# Nanobody design against a Flavobacteriia glyoxalase

The target was a glyoxalase from Flavobacteriia bacterium.

Target sequence: MRKEDKLLGLREEILTKKSEQTPIEQFQNSTIRPILKYQHSILIVFFSSNVHVQYIVSANFSSLKKQNQLKLFVSKQLAFRAQLLGIVTGLFTDAEFEFYLSEKVNLDKRIANMILERFYSTLV

Starting nanobody, numbered sequentially along the chain: QVQLQESGGGLVQAGGSLRLSCAASGSVSSDSVMGWYRQAPGKQREFVAISYRSITVYAGSVKGRFTISRDNAKNTVYLQMNSLEPEDTAVYYCNVLTEDGGYWGQGTQVTVSA

Folding the sequences together gives this model.
């Protein structure tokens, strides 16, 4: 069994409508979203094990303020951010990783935001 | 609003055991993260153990000696602490993360004498 087949076999296939999508939107829907679903529990636990994340979500802040503080934390804490991205990008096939590198600046931002949104919807 | 009630702390000699309990009440979702943290005098609060869905995670310093468990029907999380060492002396805090945010208990003191 090829490495690609093993990696794709970990994911639940998400059926999307055949519609006009940019290459980044297509990658988001066909690759990133299935990986985020697969990695959901690890992402939640990774966030939750960080004491600064705990201080933010436990503070007497509005939900919006907690979200803004978490976004700032992930943007400023480069090692933490890199680990979050790695949880997702480590499951890319060779072809997916090649595309990722060609659009890295945009895709890093998008993946980080999608991870944050998943955390917000689960715990904030 | 979630309320947390911790119990089970106390004094114990090195090598001994304690079992901490934390009951959560109020609006606790079924997809909550439950865990234990601790804070020793003069140190920052540190992660001890987390339970979420099928995943349990332990700090390296307690792995093999401490066991987290939870009873979702009672919204209660436990920490079985075996082979206690003086370095385990701390205030232990229960923590619950829900979709409404995070909540801390008041803490329970664990003191391990040599």
């Amino acid at each position: 069994m090829r490495k690609e087949d093993k990696l794709l076999g970990l994911r639940e296939e998400i059926l999307t409508k055949k519609s006009e999508q940019t290459p980044i939107e297509q990658f988001q829907n066909s690759t990133i979203r299935p990986i985020l679903k697969y990695q959901h529990s690890i992402l939640i636990v990774f966030f939750s094990s960080n004491v600064h994340v705990q201080y933010i979500v436990s503070a007497n802040f509005s939900s919006l303020k907690k979200q803004n503080q978490l976004k700032l934390f992930v943007s400023k804490q480069l090692a933490f951010r890199a680990q979050l991205l790695g949880i997702v990008t480590g499951l890319f096939t060779d072809a997916e990783f090649e595309f990722y590198l060609s659009e890295k600046v945009n895709l890093d931002k998008r993946i980080a935001n999608m991870i944050l949104e998943r955390f917000y919807s689960t715990l904030v | 609003q979630v309320q947390l009630q911790e119990s089970g702390g106390g004094l114990v000699q090195a090598g001994g055991s304690l079992r901490l309990s934390c009951a959560a009440s109020g609006s606790v979702s079924s997809d909550s993260v439950m865990g234990w943290y601790r804070q020793a005098p003069g140190k920052q609060r540190e992660f001890v153990a987390i339970s979420y869905r099928s995943i349990t995670v332990y700090a390296g310093s307690v792995k093999g000696r401490f066991t987290i468990s939870r009873d979702n029907a009672k919204n209660t999380v436990y920490l079985q602490m075996n082979s206690l060492e003086p370095e385990d002396t701390a205030v232990y805090y229960c923590n619950v993360l829900t979709e409404d945010g995070g909540y801390w208990g008041q803490g329970t003191q664990v003191t391990v004498s040599a």

All structures and binding effects here were computed, and none was measured experimentally.

## CDR loops along the target's H40–S58 stretch

The first variant, V33E+Y52L, ranked lower than the starting design, which remained the parent. In the parent, CDR2 residue Y52 hydrogen-bonded to target H40 and packed against S41, I44 and V45, while V33 in CDR1 grazed target I44, S48 and L123. The variant could not be placed reliably. Losing the aromatic ring and hydroxyl, or putting a charge beside nonpolar residues, could each explain the decline.

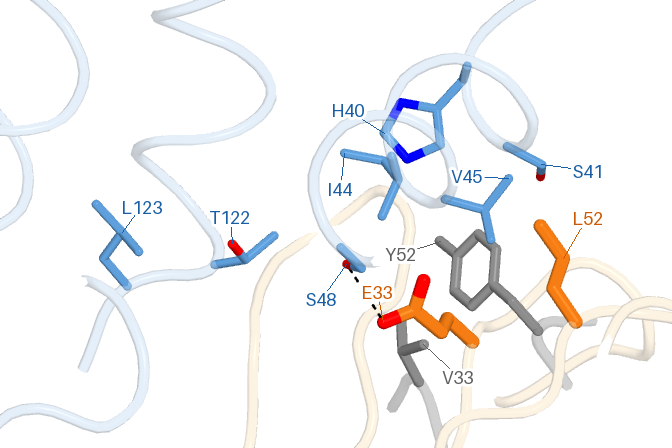
V33E+Y52L near target H40, I44, V45 and L123, with old side chains gray, new ones orange and target residues blue. In every panel, a dashed line is a polar contact in that particular model; the text goes by what most predictions agree on, which may be fewer bonds.

Predicted affinity was far lower for I50V+G102Q, which yielded no dependable binding pose. I50 in CDR2 had rested against target S48 and S49, and G102 in CDR3 had formed a backbone-to-backbone hydrogen bond with target V57. Valine has less reach, and glutamine may have crowded the close backbone approach, but their effects were not separated.

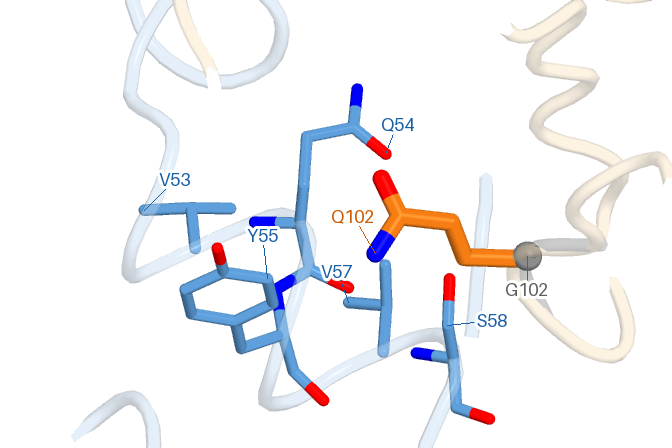
G102Q near target Q54, V57 and S58, with the variant laid onto the parent's pose.

I55H+G101M also ranked much lower. CDR2 residue I55 had packed on target S41 and V45, whereas G101 in CDR3 only brushed target V57, K66 and L123. With the variant's placement uncertain, either a polar ring on the valine patch or a bulky replacement for a flexible glycine might have been responsible.

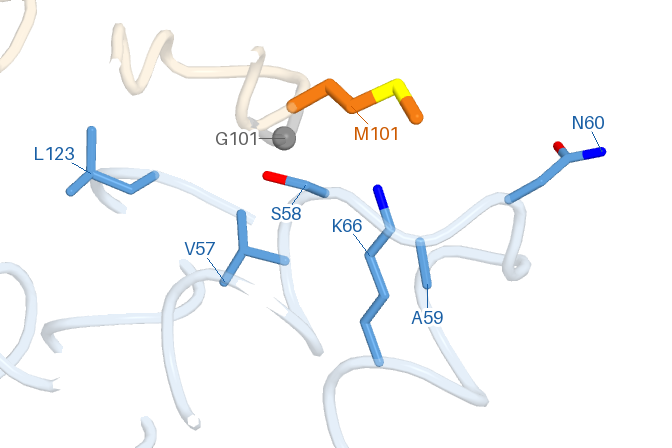
G101M with target V57, S58, K66 and L123.

V57A+T98S was predicted to bind more tightly and became the parent. Shortening the binder's V57 in CDR2 removed its packing on target V45, and S98 in CDR3 touched target T122 and L123 as lightly as threonine had. Elsewhere, binder L97 gained packing against target V57. The smaller side chains may have let CDR3 settle better, although neither edit could be credited alone.

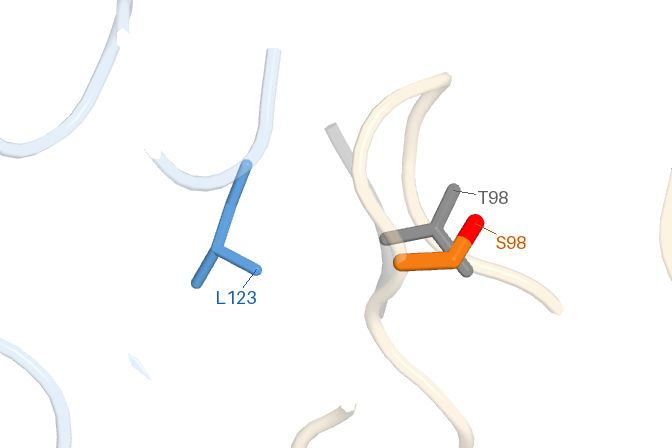
T98S beside target L123.

## CDR2 and the CDR3 tip

Y52H+G101A ranked far below this parent and had no trustworthy pose. In the parent, Y52 held its hydrogen bond and packing along target H40 to V45, and the G101 backbone now hydrogen-bonded to that of target L123. Histidine is shorter than tyrosine, and even alanine restricts the backbone shapes open to glycine, so either contact could have suffered.

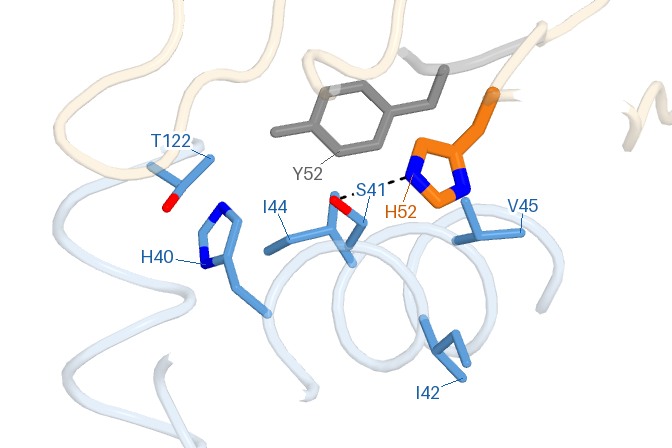
Y52H with target H40, S41, I44 and V45.

With A57D alone, predicted affinity was much lower. Binder A57 had no persistent target contact, and the variant's pose was uncertain, so contacts did not explain the result. Since valine here had reached target V45, a carboxylate may have been poorly accommodated near that nonpolar surface.

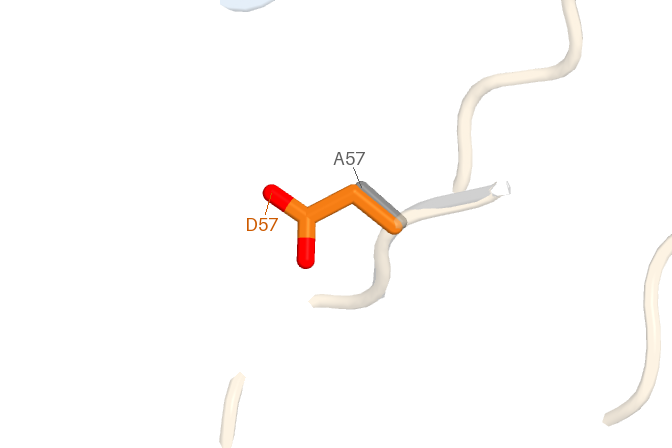
A57D with the variant laid onto the parent's pose, and no target residue close enough to be drawn.

I55L was predicted to bind more weakly. Leucine packed on the same target residues as isoleucine: S41, I42 and V45. Framework Y37 gained a hydrogen bond to target Q54, but L97 lost its packing on target V57 and G102 lost a backbone hydrogen bond to target S58. Different branching in CDR2 may have shifted the binder enough to loosen CDR3.

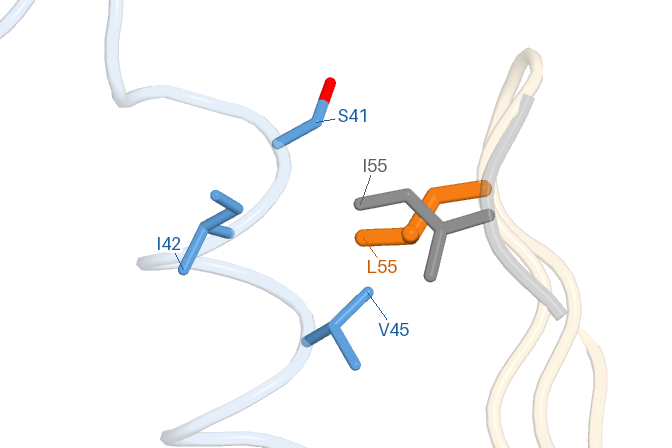
I55L against target S41, I42 and V45.

E99T ranked higher and was carried forward. Both glutamate and threonine at this CDR3 position made only glancing contact with target T122, L123 and V124, so no new interaction accounted for the gain. Removing a negative charge near the end of the target chain, with its nonpolar side chains and terminal carboxylate, was one plausible reason.

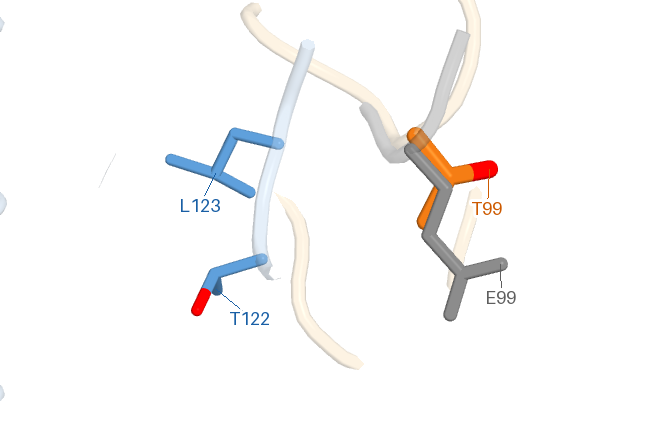
E99T beside target T122 and L123.

For I50T+S98F, predicted affinity was far lower. Isoleucine had packed on target S48, whereas the smaller, more polar threonine merely skimmed V45. F98 remained as marginal to target L123 as serine had been. The lost packing suggested a cause, though the added ring could also have disturbed CDR3.

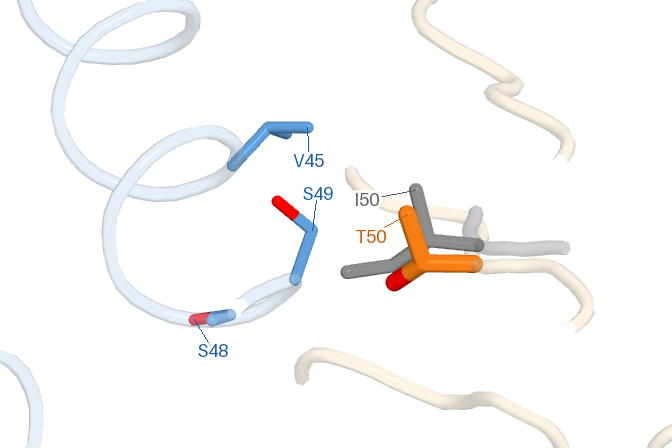
I50T with target V45, S48 and S49.

R53N ranked lower. In CDR2, arginine had lain only loosely beside target H40 and S41, and asparagine formed a hydrogen bond to S41. The contacts therefore did not explain the decline. An exposed hydrogen bond often contributes little, because both partners must give up bonds to water.

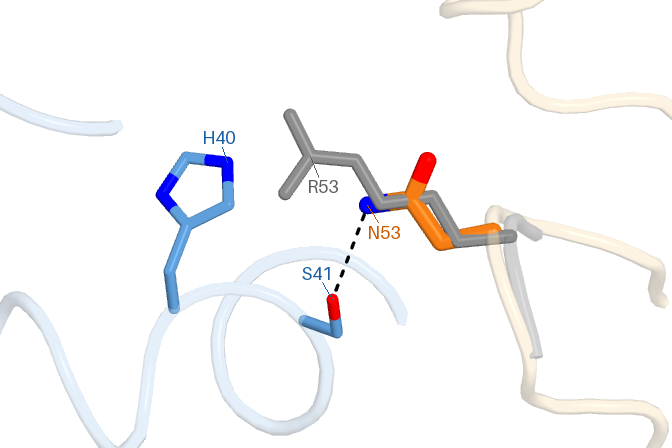
R53N near target H40 and S41.

## Contacts around the target's C-terminal end

V33F+T99D was predicted to bind much more weakly, with no well-defined pose. V33 had sat just within reach of target I44, S48 and L123, where phenylalanine may have been too large. T99 had lain near target T122 to V124, and aspartate restored the negative charge whose removal had helped. That fitted a dislike of acidic residues at position 99 without isolating it.

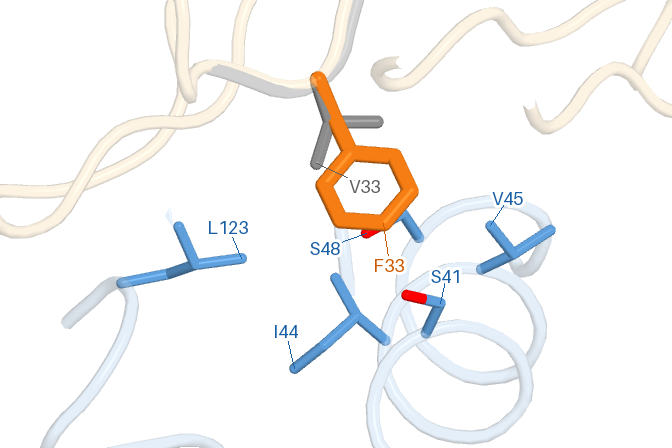
V33F near target I44, S48 and L123, with the variant laid onto the parent's pose.

Predicted affinity was higher with I55M+D100G, which became the parent. Methionine preserved the packing on target S41, I42 and V45. In CDR3, D100 had scarcely reached target K66 and L123, but the G100 backbone hydrogen-bonded to K66 and to the backbone of L123. Glycine's flexibility probably allowed this closer approach, although methionine's share of the gain remained unknown.

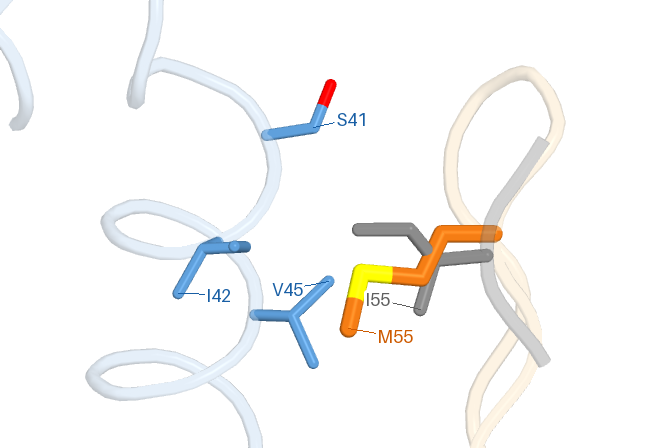
I55M against target S41, I42 and V45.

N95Q+G100E ranked below the new parent. In CDR3, glutamine kept asparagine's hydrogen bond to target Q54, packed against that residue and also bonded to S58. Binder I50 gained packing on target V45 and S49. E100, however, lost glycine's backbone bonds to target K66 and L123, a loss that may have outweighed the additions.

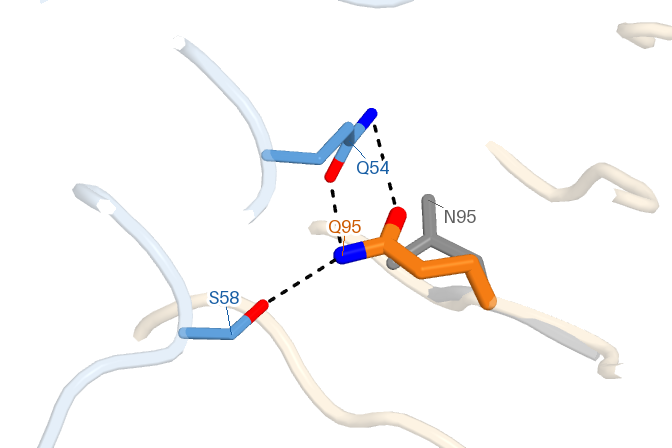
N95Q with target Q54 and S58.

G101T was predicted to bind more weakly. Threonine hydrogen-bonded to target K66, whereas glycine in this parent had only slight contact with V57, K66 and L123. As with R53N, an added bond did not mean a higher rank. The loop may have needed glycine's freedom, consistent with the paired variants containing methionine or alanine here.

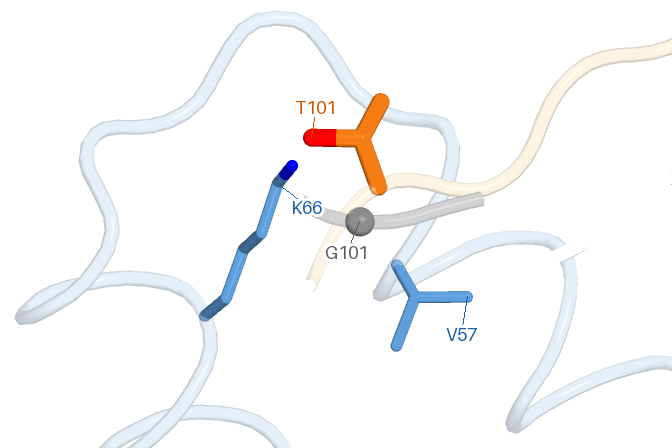
G101T near target V57 and K66.

## The flanks of the interface

Y52F+R53K ranked lower. Phenylalanine retained the packing on target H40, S41, I44 and V45, but lacked the hydroxyl for the H40 hydrogen bond. K53 brushed only target S41, where arginine had also brushed H40. The missing bond was a plausible cause, but the earlier single edit at position 53 had also lowered the rank.

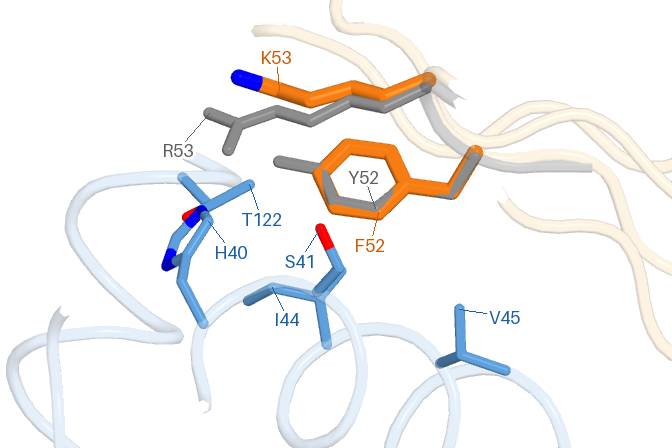
Y52F+R53K with target H40, S41, I44 and V45.

For G102R, predicted affinity was far lower. The glycine backbone had hydrogen-bonded to target V57 and S58. Arginine instead formed a salt bridge with target E98, with the nanobody in a different pose. The original arrangement probably had no room for a large side chain, which would also fit the earlier variant containing G102Q.

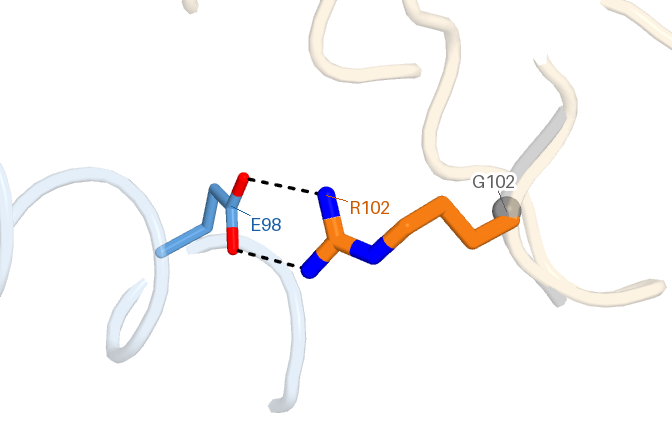
G102R with target E98, showing the old binder laid onto the new pose.

## What the target favors in a binder

The best design carried I55M+V57A+T98S+E99T+D100G. It ranked far higher than the start, and its interface was modeled with confidence.

Final sequence: QVQLQESGGGLVQAGGSLRLSCAASGSVSSDSVMGWYRQAPGKQREFVAISYRSMTAYAGSVKGRFTISRDNAKNTVYLQMNSLEPEDTAVYYCNVLSTGGGYWGQGTQVTVSA

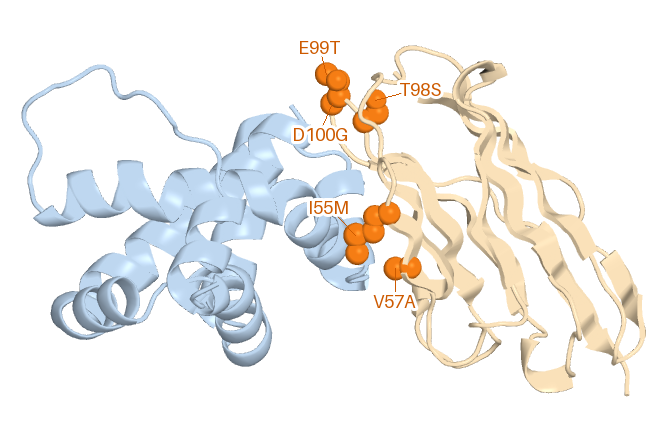
The final complex, with the target pale blue, the binder pale orange and side chains that differ from the start as orange spheres.

Along target H40 to S48, the predictions favored CDR2 side chains with substantial nonpolar surface: Y52, whose hydroxyl also reached H40, I50 against S48, and methionine or isoleucine at position 55 against I42 and V45. They preferred arginine at binder position 53, for unclear reasons.

Framework Y37 bonded to the backbone of target S48 and S49, F47 packed on S49, and W104 packed on Q54 and bonded to S58. In CDR3, L97 supplied nonpolar packing against target Q54, V57, F119 and L123. These positions were never varied, so their roles rested on modeled contacts alone. Polar N95 bonded to target Q54.

At the CDR3 tip, the predictions favored small, neutral residues, including T99, which packed on target V124 in the final model. They favored glycine at positions 100 to 102, where the backbone bonded to target K66, L123, V57 and S58. They argued against acidic residues at binder positions 57 and 99, against adding side chains to the glycine stretch, and, less directly, against charge or bulk at position 33. An extra hydrogen bond or salt bridge was not by itself enough to raise predicted affinity.